# A nanobody against a Trichuris adenylate kinase homolog

Let's begin with an aspartate. It sits in a surface loop of our target, the adenylate kinase isoenzyme 6 homolog from Trichuris, in a site rich in acidic residues, and the starting nanobody meets it with a pair of arginines.

Here is the target: MVRRSKPNFLIAGTPGTGKTTVCNRVVQLAPLELINLSNLAREHGFLKEFDDTFQCPVVDEDKLFSYVEKKLLQGNCIVDYHACDIFTPRTIDAVFVLRCDTEILYDRLVSRGYGPTKLQSNMECEIFDSLLEEAMNAFPHDHVFALKNNNEQDVEVNAKLIVSQYRSWKQPDDKRCSKKAGLCSSSE

And here is the starting nanobody: QVQLQESGGGLVQPGGSLRLSCAASGRDPSIIRDGWFRQAPGKGREFVASIRRRTGNTDYTDSVKGRFTISRDNAKNTMYLQMNNLKPEDTATYYCARSLRSGGRGLESFYKHWGQGTQVTVSS

The two are predicted to dock like this:
């Protein structure tokens, strides 16, 4: 088990659900380091061939993860990404999955200029709860939060909730090392 | 160009076991997720299992949990589906698939490369 002085949070959601907006508000309220994975991949060239079907570059996941893993091991990060299971509980302590009503999401993606294939796949992802299910499959259920994020008031409420989790965060040892952690073995 | 080929299908009695293999040819260091889907006669293709290359995280549809195990041999660029305690309901054509994108765990529209399929029949 990796010991960190401060937690790492993942803010996940289908593109258009407001991840970046929520993250920006959180870092105004708490001293978490913001990591936007998509921007990092672009800025550092952690990209491979272009996928004509989805009209986006294929991310070089090995390079991207190797770069961010060092930051995550230090703790105190808030990560902005559209997928959850690139990470494990070893590096991410809680996952906040932003949800958006499908009519609102559709309008946002159209206004972003998404073509039909990209729009369809992202709407499917949200409609079938794909990202929430991904998070529930990859992380302990009591560390996964589904948050409605349709408007500015939701952003404020969600940011405050995330900050509350950050401020009340306790090391696994401080929580009496949950019985699931096998008698709080520090060697895990 | 990546090509996927399934093998290991066949006829088996209820309660029996089969191991499906999916060999990938061609260079592909970009793999994000490998998956198995199946299609029974007269039905749509449904998600069975997936494995995340980087983390090894596995996922299964409810009806196969505890009976099927997906795994991957990175050195051989091959993935497997161990199917135990097979039931007549498992009868289908099984397809392996590969995604180069994060997300879309059980959504076939996120998978770019597909095999040709191998038949699994569970019958007395």
């Amino acid at each position: 088990m990796v010991r960190r002085s401060k937690p790492n949070f993942l803010i996940a959601g289908t593109p258009g659900t407001g991840k970046t907006t929520v993250c920006n508000r959180v870092v105004q309220l708490a001293p978490l380091e913001l990591i936007n994975l998509s921007n990092l991949a672009r800025e550092h060239g952690f990209l491979k061939e272009f996928d004509d079907t989805f009209q986006c570059p294929v991310v070089d996941e090995d390079k991207l993860f190797s770069y961010v893993e060092k930051k995550l091991l230090q703790g105190n990060c808030i990560v902005d990404y559209h997928a959850c299971d690139i990470f494990t509980p070893r590096t991410i302590d809680a996952v906040f999955v932003l949800r958006c009503d499908t009519e609102i999401l559709y309008d946002r993606l159209v206004s972003r200029g998404y073509g039909p294939t990209k729009l369809q796949s992202n709407m499917e992802c949200e409609i079938f709860d794909s990202l929430l299910e991904e998070a529930m499959n990859a992380f302990p259920h009591d560390h996964v939060f589904a948050l409605k994020n349709n408007n500015e008031q939701d952003v404020e409420v969600n940011a405050k909730l995330i900050v509350s989790q950050y401020r009340s965060w306790k090391q696994p040892d401080d929580k009496r090392c949950s019985k699931k952690a096998g008698l709080c073995s520090s060697s895990e | 160009q990546v090509q996927l080929q399934e093998s290991g299908g066949g006829l088996v009695q209820p309660g029996g076991s089969l191991r499906l293999s999916c060999a990938a040819s061609g260079r592909d260091p970009s793999i994000i997720r490998d998956g198995w889907f199946r299609q029974a006669p007269g039905k749509g293709r449904e998600f069975v299992a997936s494995i995340r290359r980087r983390t090894g995280n596995t996922d299964y549809t409810d009806s196969v949990k505890g009976r099927f195990t997906i795994s991957r041999d990175n050195a051989k660029n091959t993935m497997y589906l161990q199917m135990n305690n097979l039931k007549p309901e498992d009868t289908a054509t099984y397809y392996c698939a590969r995604s180069l994108r994060s997300g879309g765990r059980g959504l076939e529209s996120f998978y770019k490369h597909w095999g040709q399929g191998t038949q699994v029949t569970v019958s007395s």

Numbering runs sequentially along each chain, with no antibody scheme. Nothing here is measured: the structures are predicted, and each effect comes from comparing how modelled interfaces score.

Our aspartate is the target's D85, salt-bridged to the binder's R33 in CDR1 and R52 in CDR2. CDR2 also reaches the target's E61, D62 and N137, while CDR3 stretches from the target's F54 and V58 to the helical surface around C125. Every substitution is in the binder, and each mutant is built on, and compared with, the current lead, the best design so far.

## The perimeter of the site

We start with N57→R and L100→R, which together are predicted to weaken binding. In CDR2, R57 keeps the asparagine's contact with the target's A138 and adds a hydrogen bond to the D85 backbone. In CDR3, R100 still rests on the target's V58 and forms a salt bridge with E49. But the binder's T55 loses its own bond to the D85 backbone, and its R54 leaves the target's E61, so the gains may merely displace existing contacts.

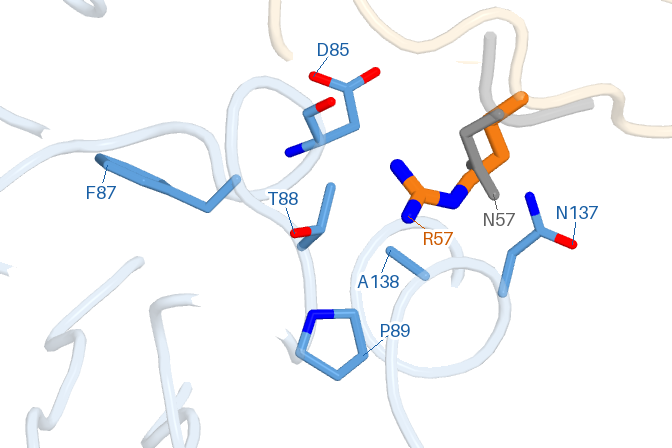
N57→R near the target's D85, N137 and A138, with the old side chain gray, the new one orange and target residues blue. Dashes in these pictures mark polar contacts in a single prediction; some don't hold up in repeat predictions, and the text doesn't count them.

The mutant carrying D59→V and L107→Y scores far below the current lead. Valine only grazes the target's N137, where the aspartate sat snugly, and the binder's T58 loses its backbone hydrogen bond to that residue. Y107 keeps the leucine's contacts with the target's E124, C125 and F128 and adds S130. The loosening around N137 is a plausible cause, though we can't separate the substitutions.

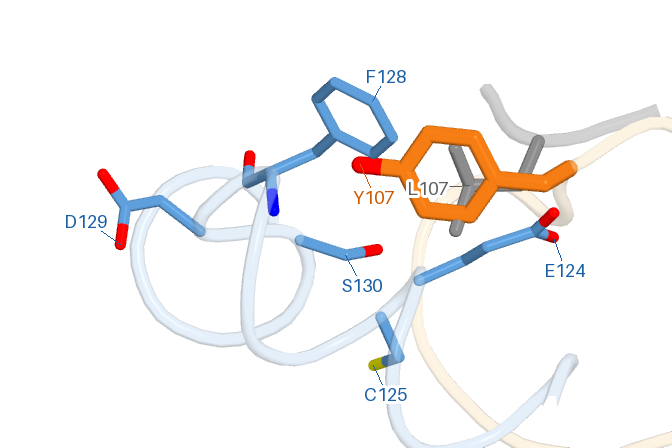
L107→Y beside the target's E124, C125, F128 and S130.

Next come L100→G and F110→K, and predicted binding weakens. Glycine has no side chain to lay on the target's V58. Lysine hydrogen-bonds to the target's S121 but gives up the ring's packing against S121 and C125. Polar bonds seem a poor exchange for that nonpolar cover.

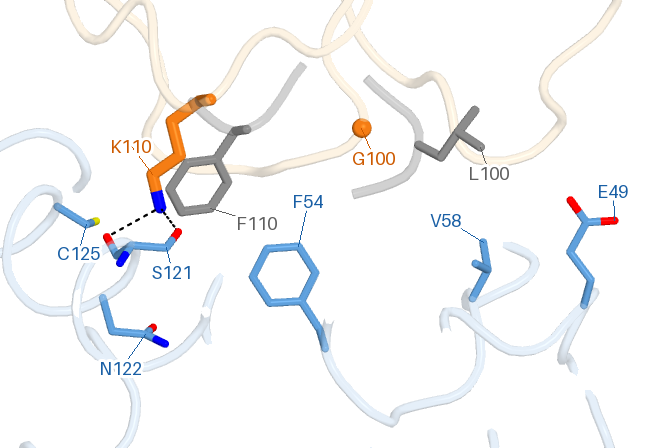
F110→K and L100→G, with the target's F54, V58, S121 and C125.

With I32→Y and R101→S, the design falls far below the current lead. Y32 keeps the isoleucine's contact with the target's E61, reaches V58 and bonds to the backbone of the target's V59. Serine, though, can't reach the target's F54 as the arginine did. The binder's P29 and R53 also lose their links to the target's K48 and D62, so the cost may be spread across the loops.

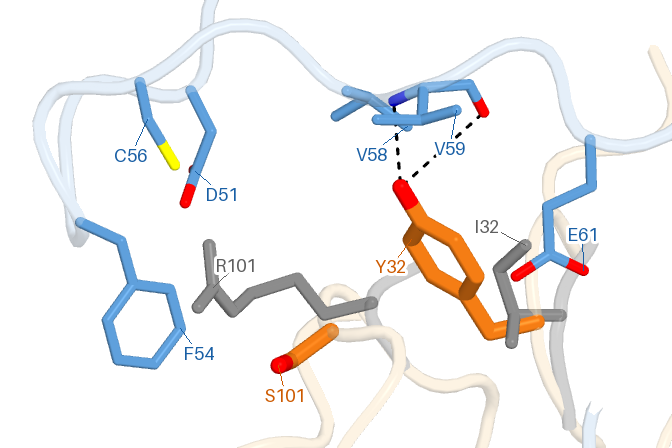
I32→Y and R101→S, with the target's F54, V58, V59 and E61.

Pairing L100→P with F110→D is predicted to weaken binding sharply. Proline contacts the target's F54 in place of V58, and it also restricts the loop's backbone. Aspartate abandons the target's S121 and C125 and brings negative charge toward an acidic surface. Farther off, the binder's R33 and R53 lose salt bridges to the target's E134 and D62. The starting design is still the current lead.

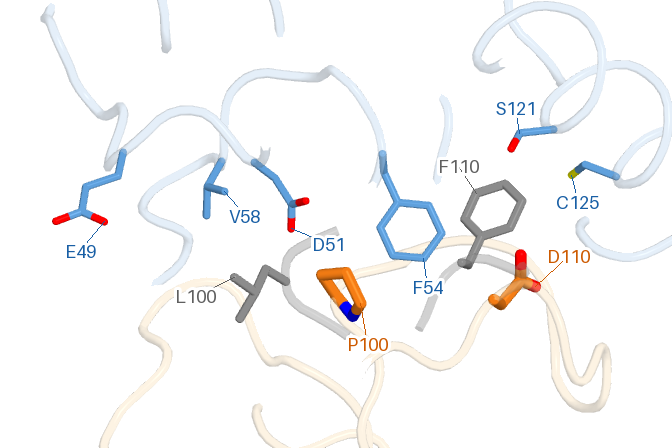
F110→D and L100→P, with the target's F54, V58, S121 and C125.

## CDR3 and the surface around C125

Now take G103→F with L107→I, a mutant that scores above the current lead. Glycine only brushed the target's A83 and E134, whereas phenylalanine settles among P15, H82, A83, C125 and L131. That looks like a largely nonpolar pocket being filled. I107 holds the target's E124 and C125 but lets go of F128, and the binder's S102 and G104 gain hydrogen bonds to the target's H82 and E134. The ring is the likelier contributor, although it isn't tested alone. Both substitutions carry forward.

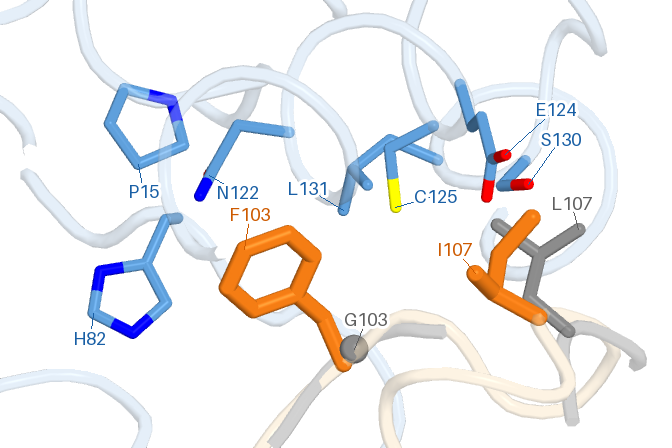
G103→F and L107→I, with the target's P15, H82, E124, C125 and L131.

F103→V together with S109→L brings a large drop in predicted binding. Valine still touches the target's H82, A83 and L131, but falls short of P15 and C125. Leucine replaces the serine's hydrogen bond to the target's S121 with packing on Q120 and S121. This fits a pocket that needs a large side chain, though the lost bond may matter too.

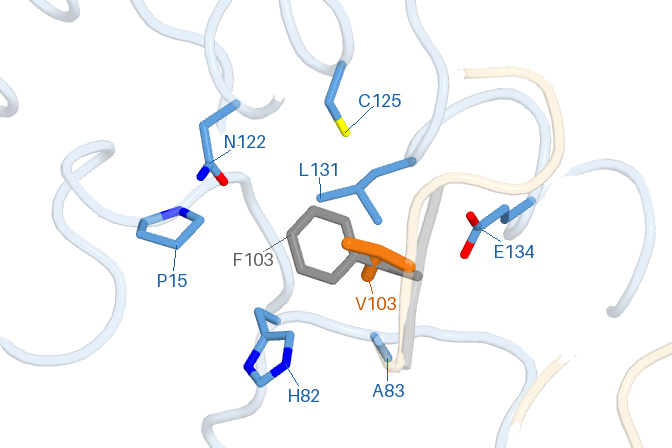
F103→V among the target's P15, H82, A83, C125 and L131.

What about I107→Y with F110→N? It scores below the current lead. Tyrosine lies against the target's F128 and leaves E124 and C125. Asparagine bonds to the target's S121, which the binder's S109 releases, and gives up the ring's contact with the target's F54. Lysine, aspartate and asparagine at 110 have each appeared in a lower-scoring mutant, suggesting a preference for nonpolar bulk.

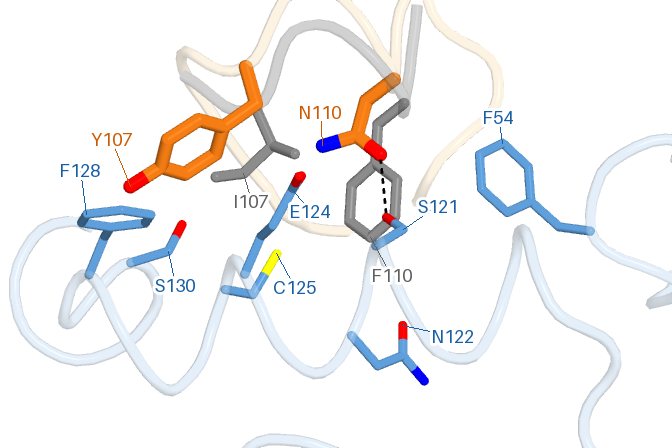
I107→Y and F110→N, with the target's F54, S121, E124, C125 and F128.

## The acidic side chains of the site

The combination of S30→L and R101→E is predicted to weaken binding. In CDR1, leucine trades the serine's hydrogen bond to the target's E49 for packing on K48 and D60. Glutamate still lies on the target's F54, but where the arginine had a salt bridge with D51, like charges now face each other. That repulsion probably contributes.

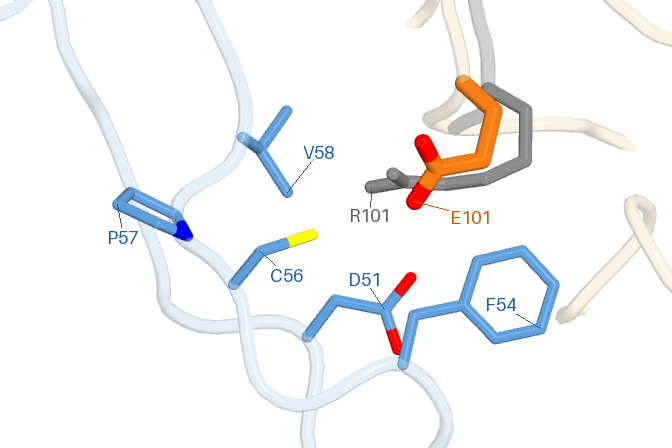
R101→E beside the target's D51 and F54.

Introducing R33→Y and G106→Y is predicted to strengthen binding. Y33 replaces a salt bridge to the target's D85 with a hydrogen bond and packing. Y106 spreads over the target's S130, E133 and E134, where glycine made no lasting contact. Meanwhile, the binder's R105 switches its salt bridge from the target's E133 to D85. So the aspartate keeps a positive partner while the rings cover more surface, which may explain the gain. This mutant becomes the current lead.

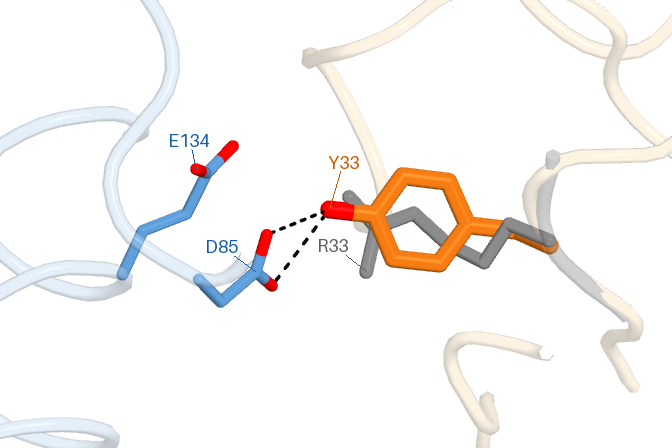
R33→Y beside the target's D85 and E134.

For S30→R with R54→W, the score lands far below the current lead. R30 turns a hydrogen bond with the target's E49 into a salt bridge, and it packs against K48. Tryptophan touches the target's D62 but loses the arginine's salt bridge there and its contact with F65. The binder's R101 also loses its bridge to the target's D51. Arginine may suit position 54 because it combines charge with a long, flexible chain.

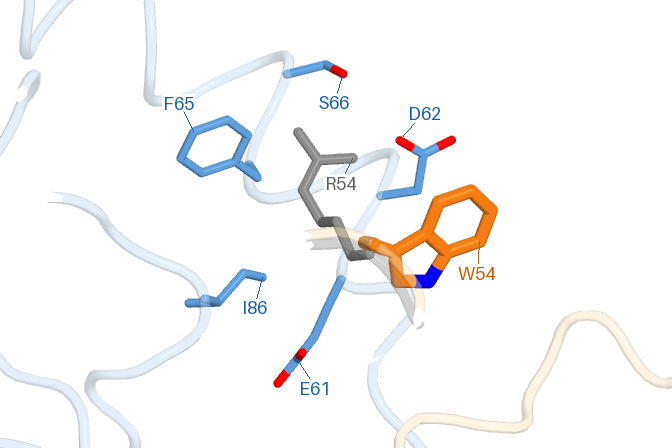
R54→W near the target's E61, D62, F65 and I86.

## The D85 loop and the helix around E134

Combining N57→R with R101→Q leaves predicted binding essentially unchanged. R57 exchanges a hydrogen bond to the target's N137 for bonds to the backbone of D85 and F87, while the binder's T55 again loses its bond to D85. Glutamine stays on the target's F54 and holds D51 by a hydrogen bond instead of a salt bridge. Gains and losses may cancel, and the current lead stays.

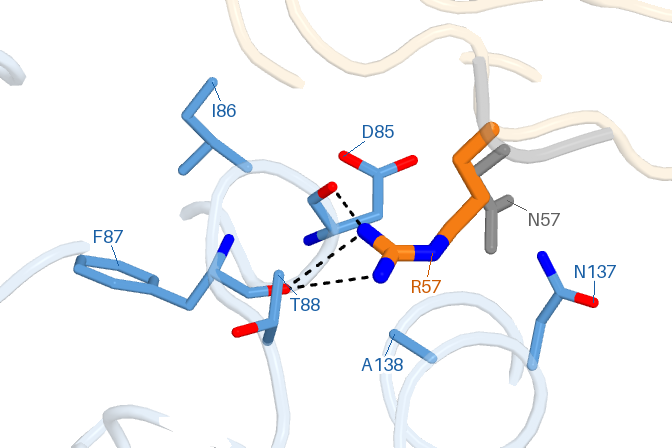
N57→R near the target's D85, F87, N137 and A138.

R52→V alongside N57→R scores above the current lead. Valine gives up the arginine's salt bridges to the target's E61 and D85 and its contact with I86, and simply rests against D85. R57, in place of the asparagine's bond to the target's N137, now forms a salt bridge with D85, bonds to the F87 backbone and lies along N137 and A138. The binder's R54 loses its bridge to the target's D62 but gains a bond to the I86 backbone.

Notice that R57 made no salt bridge to D85 while the binder's R52 was present. My reading is that shrinking position 52 lets R57 take over. Both substitutions are kept.

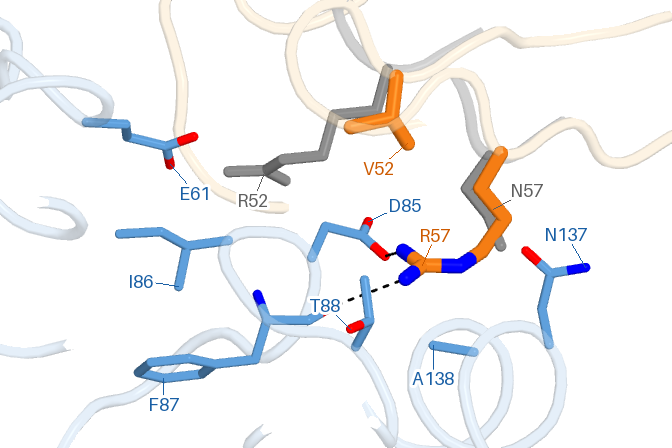
N57→R and R52→V, with the target's E61, D85, I86, F87 and N137.

With R57→N and Y106→I, predicted binding weakens greatly. Asparagine loses the arginine's hold on the target's D85 and F87 and only skims N137 and A138. Isoleucine hardly reaches the target's F128 and S130, leaving the tyrosine's place on E133 and E134 empty. CDR2 and CDR3 both appear to loosen.

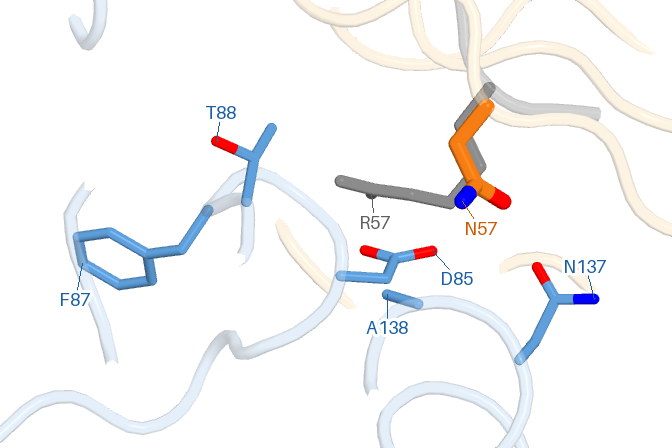
R57→N near the target's D85, F87, N137 and A138.

D59→F plus G104→T comes in far below the current lead. Phenylalanine sits against the target's N137, as the aspartate did. Threonine hydrogen-bonds to the target's E134, as glycine's backbone did, and adds contact with C125. These local contacts don't explain the drop. Glycine may allow a loop shape that threonine resists, and the binder's P29, S30 and R54 do lose contacts elsewhere.

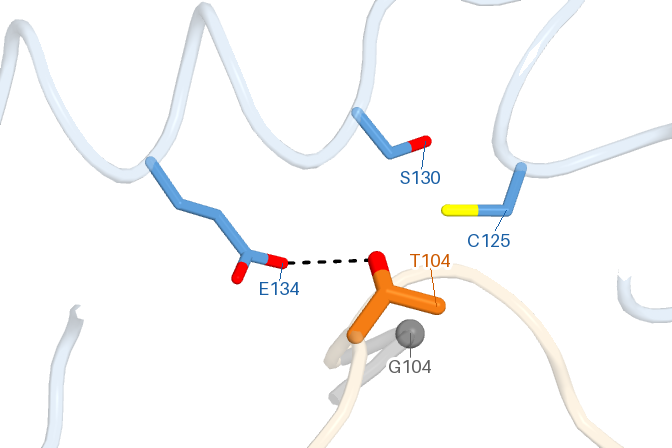
G104→T beside the target's C125, S130 and E134.

R57→N paired with Y106→L scores below the current lead. Asparagine manages a hydrogen bond to the target's D85 and touches A138, but the salt bridge and the F87 bond are gone, and the binder's Y33 disengages from D85. Leucine keeps only E133 of the tyrosine's partners. The drop is smaller than with isoleucine in the same background, perhaps because leucine still rests on the helix.

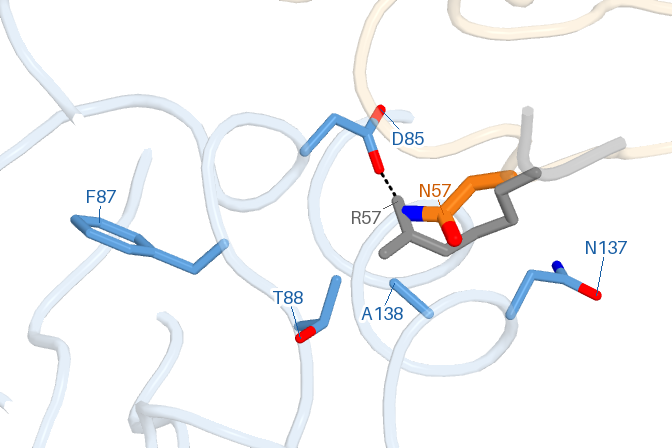
R57→N with the target's D85, F87, T88 and A138.

## The whole interface

The best design carries R33→Y, R52→V, N57→R, G103→F, G106→Y and L107→I. It scores far above the start, and its interface is predicted with confidence.

Its sequence is: QVQLQESGGGLVQPGGSLRLSCAASGRDPSIIYDGWFRQAPGKGREFVASIVRRTGRTDYTDSVKGRFTISRDNAKNTMYLQMNNLKPEDTATYYCARSLRSFGRYIESFYKHWGQGTQVTVSS

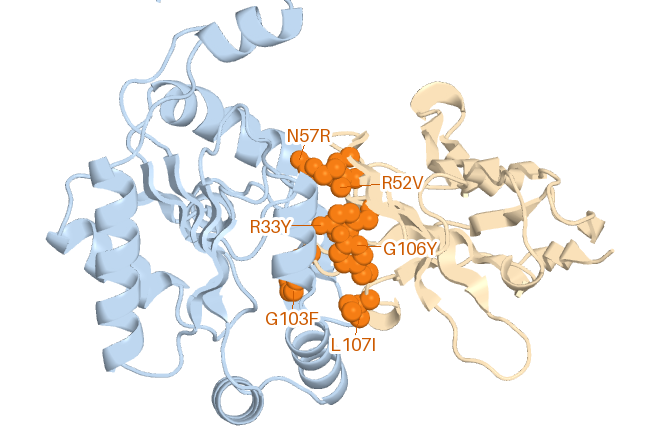
The whole final complex, with the target pale blue, the binder pale orange and the side chains that differ from the start as orange spheres.

So what does this target want? The substitutions came in pairs, so individual roles remain inferences. Around the target's D85, the predictions favor arginines at binder positions 57 and 105, tyrosine at 33 and a small nonpolar residue at 52. In CDR3, they favor phenylalanine at 103 for the pocket lined by the target's P15, H82, C125 and L131, tyrosine at 106 over E133 and E134, an aliphatic residue at 107 and phenylalanine at 110.

At the rim, the predictions favor keeping the binder's R53 and R54 by the target's D62, leucine at 100 on the target's V58, and a long side chain at 101 that can bond to D51. They disfavor acids at binder positions 101 and 110, polar replacements at 110, and a smaller residue at 103 or 106. Mutants that replace the binder's D59 or G104 also score poorly. And although the site is acidic, adding arginine is not enough: the models favor positive charge where it has room to reach a partner, alongside rings that fill the open surface.